Biochemist: The target is invasion protein IalB from Hyphomicrobiales, and the binder is a 64-residue minibinder.

Target sequence: MGKYRRIIHPFENWTLICDENLKTRRKVCNISQSFTDEAGTQVFSWSLAANVDGKPFMILRAPAAVGAGSKISLKLAGMEHDVDIDVKACDTLVCIGYQPVGPMLRQQIVKETTARVSYSVNSDQIISIDAPFKGLAAALSAIK

Starting design: NNEEKEIYFEDYKKYLVEDYKSDGNPQPIANILKILTEEEKKELLEALKKEFGEQVLKEIKLFQ

Backbone model:
Amino acid sequence: MGKYRRIIHPFENWTLICDENLKTRRKVCNISQSFTDEAGTQVFSWSLAANVDGKPFMILRAPAAVGAGSKISLKLAGMEHDVDIDVKACDTLVCIGYQPVGPMLRQQIVKETTARVSYSVNSDQIISIDAPFKGLAAALSAIK
Amino acid sequence: NNEEKEIYFEDYKKYLVEDYKSDGNPQPIANILKILTEEEKKELLEALKKEFGEQVLKEIKLFQ
């Protein structure tokens, strides 16, 4: 079994983590940001990934209480309407949704805006988090 | 303020399983599978399946 190197590189708001196989020198990286409440419970996180076709996606994670069949809403700067993201799956920890990184999200990343992320729990309670894009472009530039 | 660690696979596997347990994010696992040997891939996927069931394997496939 091999030996690996992990480098954790904090940027503003975002964390870049790269892992390297020290025998082959092959390396992979991921970028994410997370939000917790005062009790230390994660209330939201998202990460930049690529699917099997190499197309970029944001993976969004919200508390399990959100429930399958629900939505996570993004309010983006300069947009009249929210982007609604269907929750695709939940386990006991989290509910997960996927959002392609198209021209609109690329513009938010470049302009370093802030997204307002919202979801409902227990059908009545709306939770909102301000998720800044600032730092994401810098973290992306540090990959290769 | 970078942090760097060198880790043998057996400890690395435990760390990856605990990471997934804490945040449910399949993307770091899918990325790491690209740098593991075939035997190491098998061991990691078996550990994840044992701890979290088949659902985790399905979600990891989205990013391979």
């Amino acid at each position: 079994m091999g030996k690996y190197r992990r480098i954790i590189h904090p940027f503003e708001n975002w964390t870049l983590i790269c892992d390297e196989n020290l025998k082959t020198r092959r390396k992979v990286c991921n970028i994410s940001q997370s939000f917790t409440d005062e009790a230390g419970t994660q209330v939201f996180s998202w990460s930049l990934a690529a699917n099997v076709d190499g197309k970029p996606f944001m993976i969004l994670r919200a508390p399990a209480a959100v429930g399958a069949g629900s939505k996570i809403s993004l309010k983006l700067a300069g947009m009249e309407h929210d982007v609604d993201i269907d929750v695709k799956a939940c386990d006991t920890l989290v509910c997960i949704g996927y959002q392609p990184v198209g021209p609109m999200l690329r513009q938010q990343i470049v302009k370093e805006t802030t997204a307002r992320v919202s979801y409902s729990v227990n059908s009545d309670q709306i939770i909102s988090i301000d998720a800044p894009f600032k730092g994401l472009a810098a973290a992306l530039s540090a990959i290769k | 303020n970078n942090e760097e660690k060198e880790i043998y696979f057996e400890d690395y596997k435990k760390y990856l399983v605990e990471d997934y347990k804490s945040d449910g994010n399949p993307q770091p696992i899918a990325n790491i599978l690209k740098i593991l040997t075939e035997e190491e891939k098998k061991e990691l996927l078996e550990a994840l399946k044992k701890e979290f069931g088949e659902q985790v394997l399905k979600e990891i496939k989205l990013f391979q």

How does the starting design sit?

Structural biologist: The structures and binding effects I describe are all computed, and none is an experimental measurement. The binder's single strand pairs with a target strand, through backbone hydrogen bonds from binder E3, K5 and I7 to target I8, R6 and Y4. Binder F9, Y12, I35, L36 and E40 gather around target Y4. Helix 2 lies across the target's sheet, and the end of helix 4 reaches target I59 and Y98.

Biochemist: What happens with L36->V in the binder?

Structural biologist: Predicted affinity is essentially unchanged. This loop residue rests against target Y4, and the smaller valine keeps that contact. The starting design remains the running best.

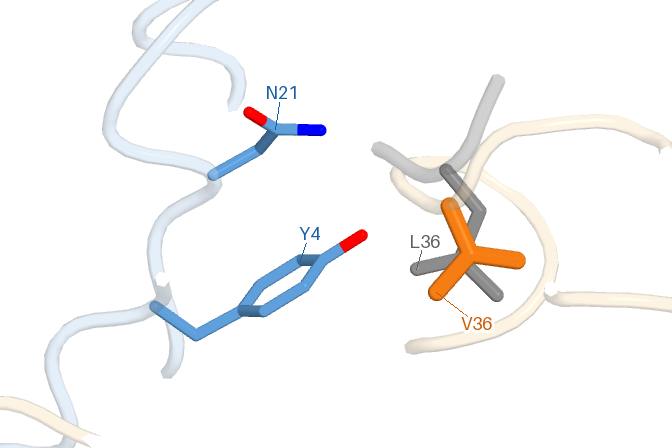
Binder L36->V beside target Y4 and N21, with the old side chain gray, the new one orange and target residues blue. In every panel, a dashed line is a polar contact in that particular model; the discussion ignores those that don't recur across predictions.

Biochemist: And E59->M, in helix 4?

Structural biologist: The modelled interface improves greatly. Glutamate only grazes target A89 and I96, whereas methionine settles against both and against C90. A flexible, nonpolar side chain probably suits this hydrophobic patch better than a carboxylate, which is costly to take out of water. M59 is carried forward.

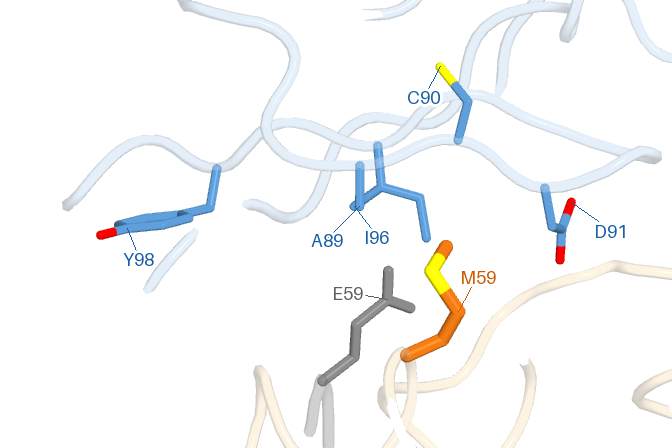
Binder E59->M with target A89, C90, D91, I96 and Y98.

Biochemist: What does Y8->D do in the binder's strand?

Structural biologist: It scores about level with the running best. Tyrosine lies against target K3, while aspartate hardly reaches G2 or K3, and binder E6 loses its salt bridge to K3. Those contacts seem to count for little, and Y8 stays.

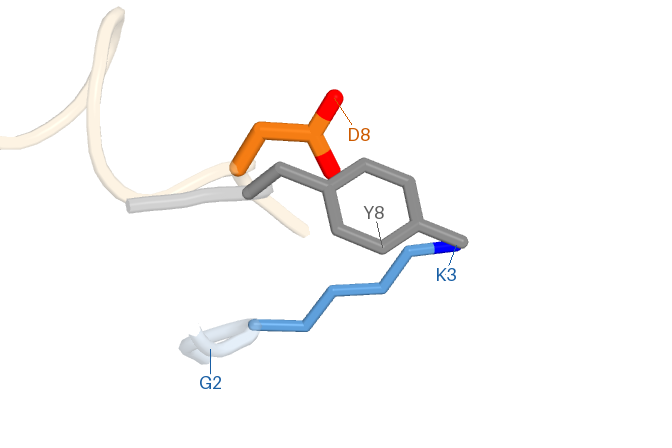
Binder Y8->D near target G2 and K3.

Biochemist: How about its neighbor, I7->Y?

Structural biologist: This candidate is predicted to bind more tightly and becomes the running best. Position 7 keeps its backbone hydrogen bond to target Y4 but loses its packing there, so its own contacts don't explain the gain. Elsewhere, binder Y15 and Q27 gain hydrogen bonds to target R6 and N30, and M59 reaches target D91, while a salt bridge to target R61 and a hydrogen bond to C29 disappear. The benefit may come from small adjustments across the interface.

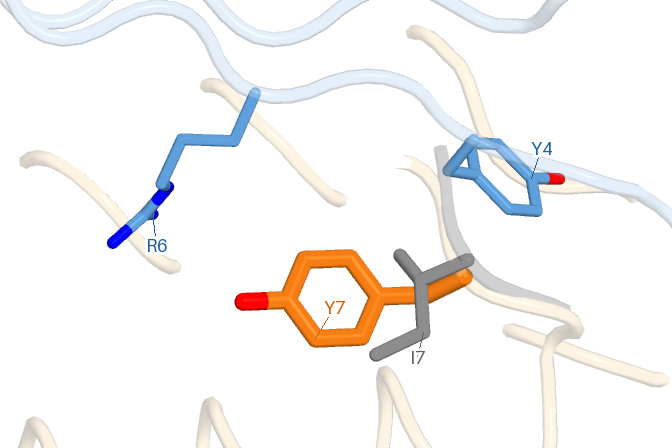
Binder I7->Y alongside target Y4 and R6.

Biochemist: What about I35->V, in helix 2?

Structural biologist: Predicted affinity decreases, so I35 stays. Isoleucine nestles among target Y4, D19, E20, R26, K27 and V28. Valine, one carbon smaller, keeps the backbone hydrogen bond to target N21 but gives up Y4, D19 and E20, and binder Y15 loses its hydrogen bond to target R6. In this design, valine seems to fill the site less well.

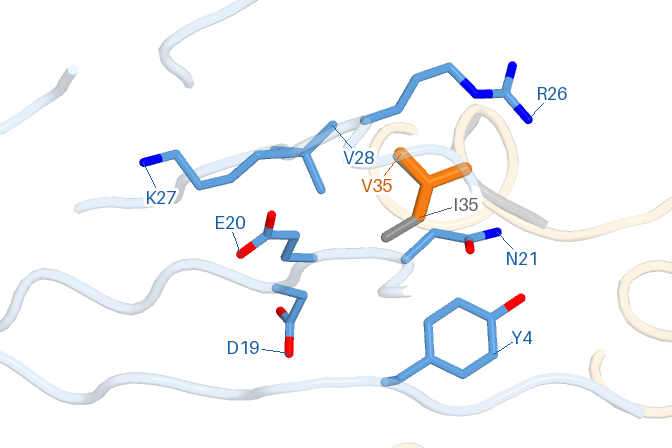
Binder I35->V among target Y4, D19, E20, N21, R26, K27 and V28.

Biochemist: And N2->T, near the binder's amino terminus?

Structural biologist: The score hardly moves. Threonine still touches target H9 but lacks asparagine's hydrogen bond to it, suggesting that this peripheral bond adds little. N2 is retained.

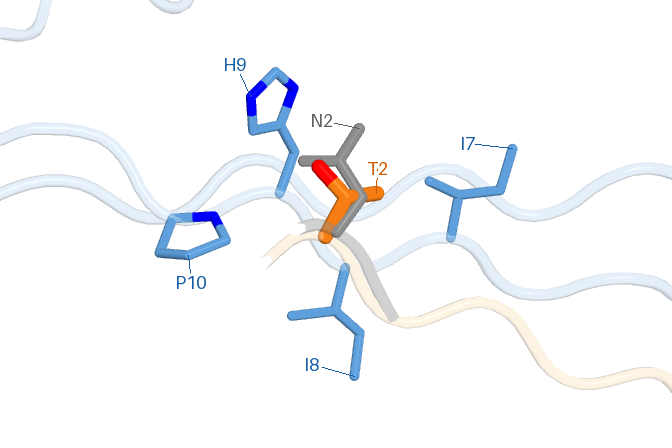
Binder N2->T with target I7, I8, H9 and P10.

Biochemist: How does E43->Q fare?

Structural biologist: It is neither superior nor inferior by the score. Both side chains lean from helix 3 onto target M1, a contact that apparently needs no negative charge. The running best keeps E43.

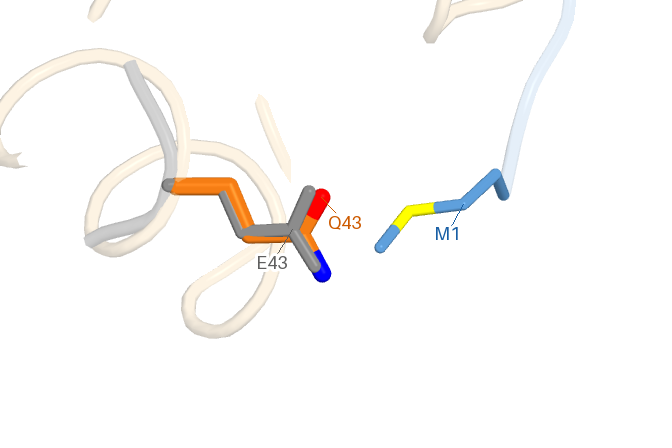
Binder E43->Q next to target M1.

Biochemist: What follows from F9->V, in helix 1?

Structural biologist: The modelled interface deteriorates sharply. Phenylalanine sits against target M1 and Y4 and makes a backbone hydrogen bond with G2. Valine loses those contacts and bonds instead to the backbone of target K3 and Y4. The strand pairing shifts too, with binder K5 replacing E3 opposite target I8. I infer that the aromatic ring helps hold the strand in register, and F9 stays.

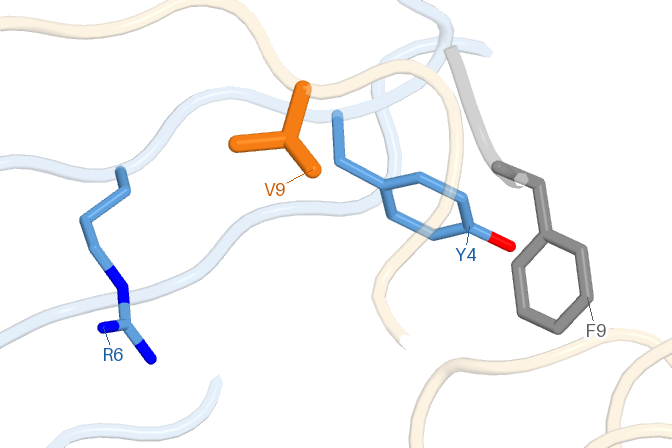
Binder F9->V near target Y4 and R6, with the old binder laid onto the new pose.

Biochemist: What does Y8->W give?

Structural biologist: Predicted binding is much the same. Tryptophan covers target G2 as well as K3, but the extra contact brings no clear benefit, so Y8 remains.

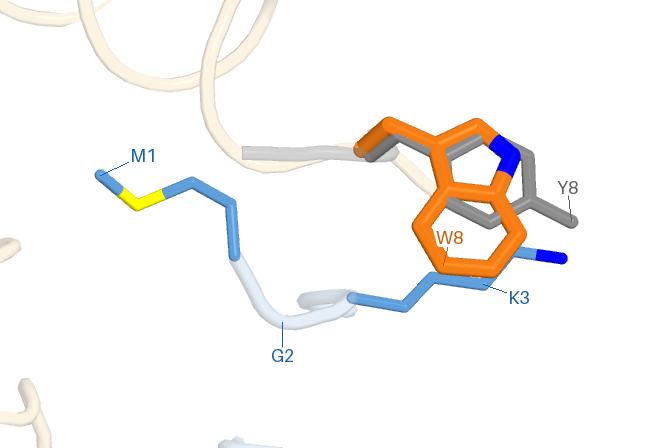
Binder Y8->W beside target M1, G2 and K3.

Biochemist: And P28->M, in helix 2?

Structural biologist: Predicted affinity increases greatly. Proline only brushes target N30, while methionine lies against both N30 and I17. Binder N31 also regains its hydrogen bond to the backbone of target C29, and binder K34 and F52 gain contacts with target V28 and L93. The longer side chain plausibly fills unused space over the sheet, though removing proline may also let the helix settle differently. The running best now carries Y7, M28 and M59.

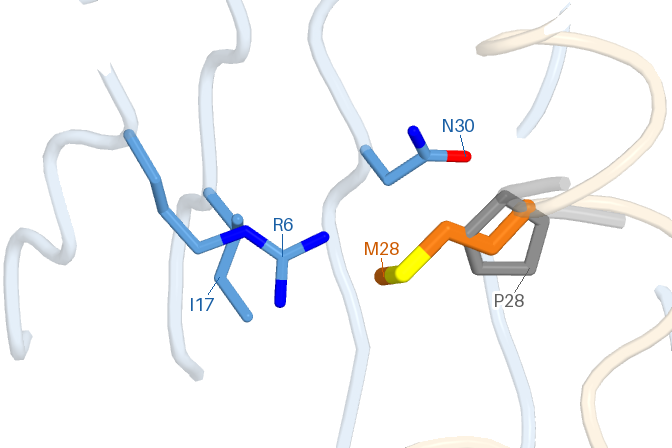
Binder P28->M with target R6, I17 and N30.

Biochemist: What about G24->H, in the loop before that helix?

Structural biologist: It roughly ties with the running best. Glycine scarcely meets target R61 and V94, whereas histidine rests on L93 and V94. Binder Q55 trades a hydrogen bond to target C90 for bonds to T92, and the links from binder D19 to target R6 and binder Y20 to target D91 are lost. Gains and losses may cancel, and G24 is kept.

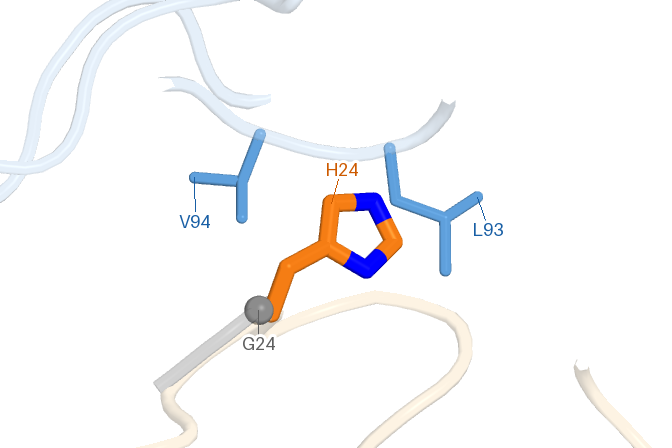
Binder G24->H near target L93 and V94.

Biochemist: How does I35->V behave now that M28 is present?

Structural biologist: This time predicted affinity holds about steady. Valine again loses target D19 and E20, but it keeps Y4 along with R26, K27 and V28, and nothing is lost elsewhere. That may be why it is tolerated here, so the cost of a smaller side chain seems to depend on the surrounding design. I35 stays.

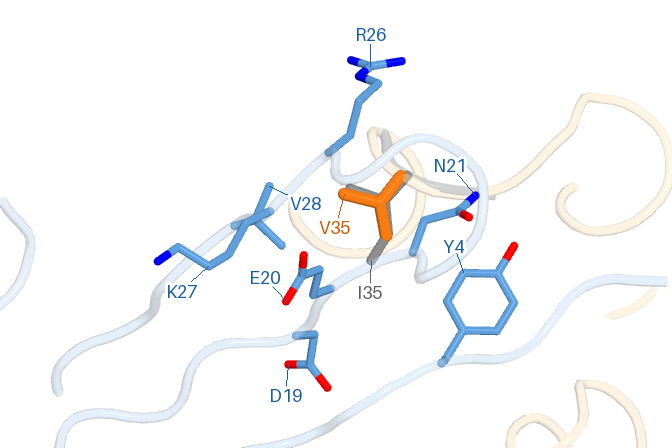
Binder I35->V in the M28 design, among target Y4, D19, E20, N21, R26, K27 and V28.

Biochemist: And G24->Q?

Structural biologist: The modelled interface is about as good as before. Like histidine, glutamine reaches target L93 and V94, but binder M28 loses target I17, and binder Q55 loses its hydrogen bond to target C90. Both replacements add local contact while giving some up elsewhere, and glycine remains.

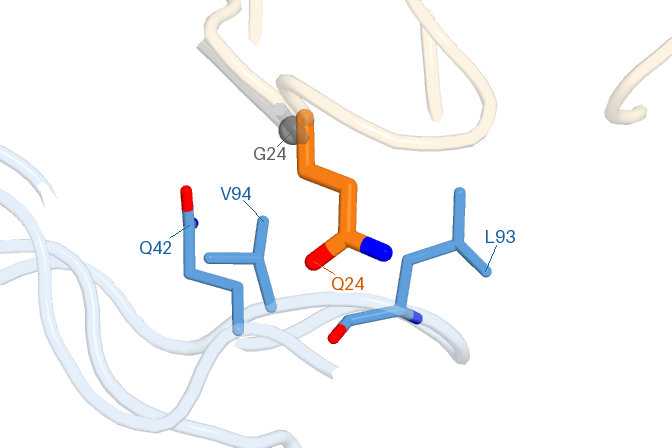
Binder G24->Q with target Q42, L93 and V94.

Biochemist: What does Y8->D do on this running best?

Structural biologist: Again, the score shows little difference. Aspartate makes only glancing contact with target G2 and K3, and binder E6 once more loses its packing and salt bridge with K3. Y8 is retained, though its ring appears dispensable in both settings.

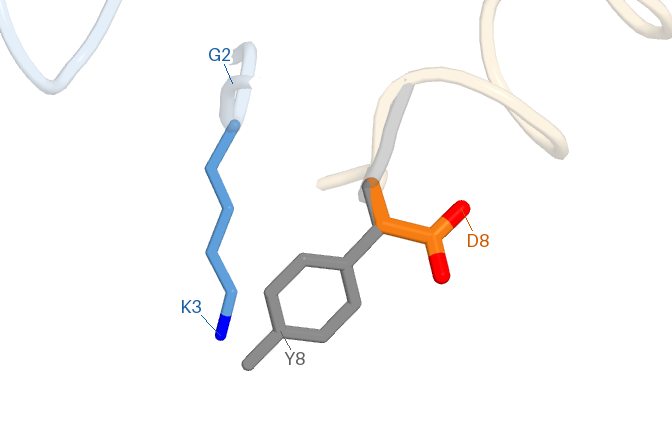
Binder Y8->D in the design carrying Y7 and M28, near target G2 and K3.

Biochemist: How about E4->D, along the same strand?

Structural biologist: It is predicted to bind about equally well. The shorter acid keeps the salt bridge to target R5 and the contact with I7. Its packing against R5 goes, as do binder E6's salt bridge to R5 and binder K34's contact with target V28. One salt bridge to that arginine may be enough. E4 stays.

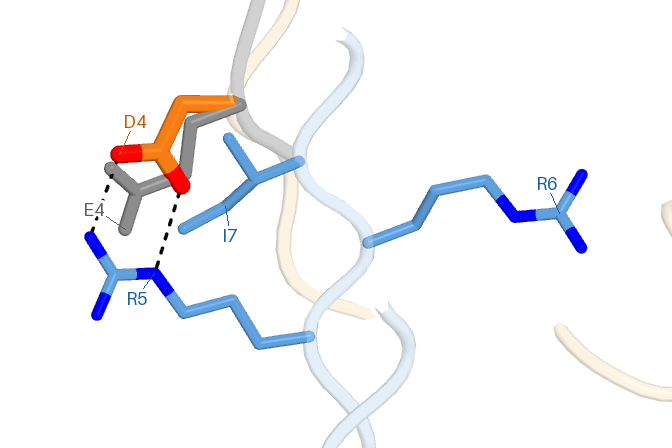
Binder E4->D alongside target R5, R6 and I7.

Biochemist: What happens with F52->M, in helix 3?

Structural biologist: The two designs are comparable by the score. Methionine touches target L93 as phenylalanine does, so this hydrophobic contact seems not to require a ring. F52 is kept.

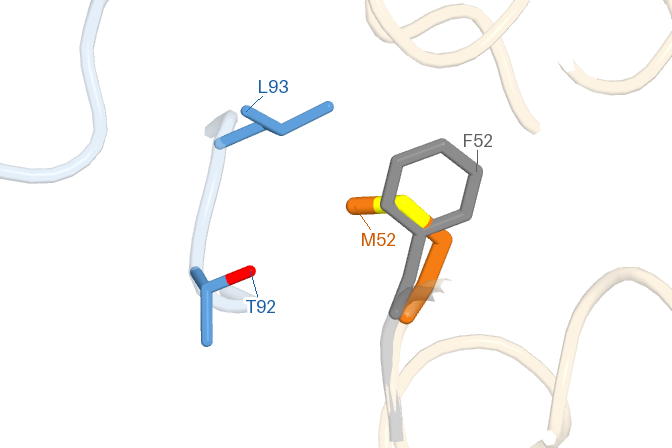
Binder F52->M beside target T92 and L93.

Biochemist: And Y8->F?

Structural biologist: Predicted affinity barely shifts. The ring lies against target K3 with or without its hydroxyl, which fits the tolerance of aspartate and tryptophan here. The running best keeps tyrosine.

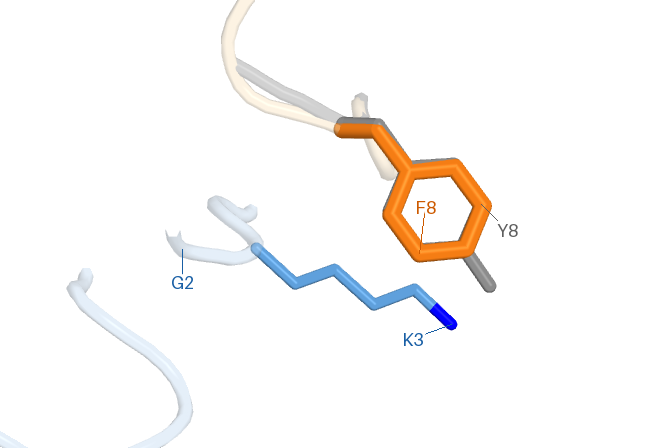
Binder Y8->F next to target G2 and K3.

Biochemist: What comes of K5->M?

Structural biologist: There is no appreciable change in predicted binding. The backbone hydrogen bond to target R6 persists, and methionine adds contacts with R6 and I8, while binder M28 loses touch with target I17. The added packing yields no net advantage, so K5 stays.

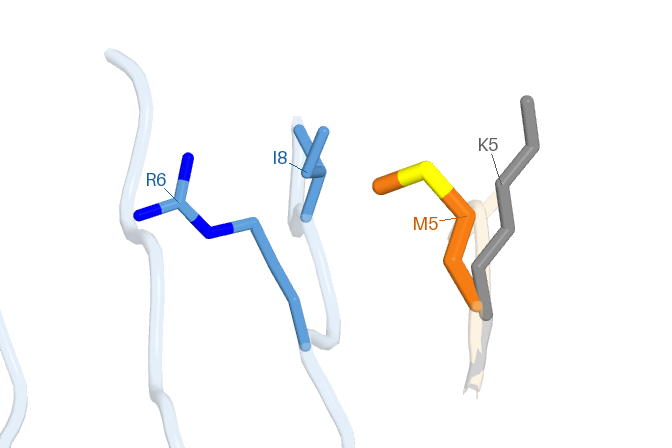
Binder K5->M with target R6 and I8.

Biochemist: Which candidate is best overall?

Structural biologist: The one carrying I7->Y/P28->M/E59->M. It is far superior to the starting design by the score, and its interface is predicted with confidence.

Its sequence: NNEEKEYYFEDYKKYLVEDYKSDGNPQMIANILKILTEEEKKELLEALKKEFGEQVLKMIKLFQ

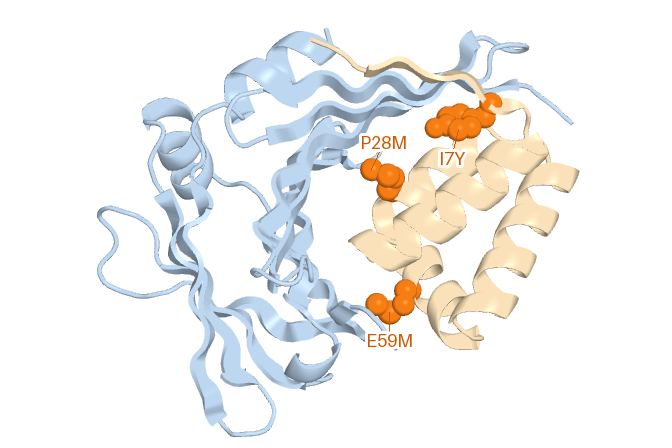
The whole final complex, with the target pale blue, the binder pale orange and the side chains from I7->Y/P28->M/E59->M as orange spheres.

Biochemist: So what does this target want from a binder?

Structural biologist: The predictions favor a strand paired with target Y4, R6 and I8, backed by nonpolar side chains that reach the sheet. The largest gains come from methionine at two binder positions that previously made little contact: 28, against target I17 and N30, and 59, against the patch around target A89, C90 and I96. Around target Y4, they favor phenylalanine at binder position 9 and tyrosine at 7, although the reason for tyrosine's advantage is unclear. Isoleucine is the safer choice at 35.

They argue against valine at binder position 9, where the strand pairing slips, and against proline at 28 or glutamate at 59. Positions 2, 4, 5, 8, 24, 36, 43 and 52 tolerate the replacements tried, and extra contact at 5, 8 or 24 does not by itself raise predicted affinity.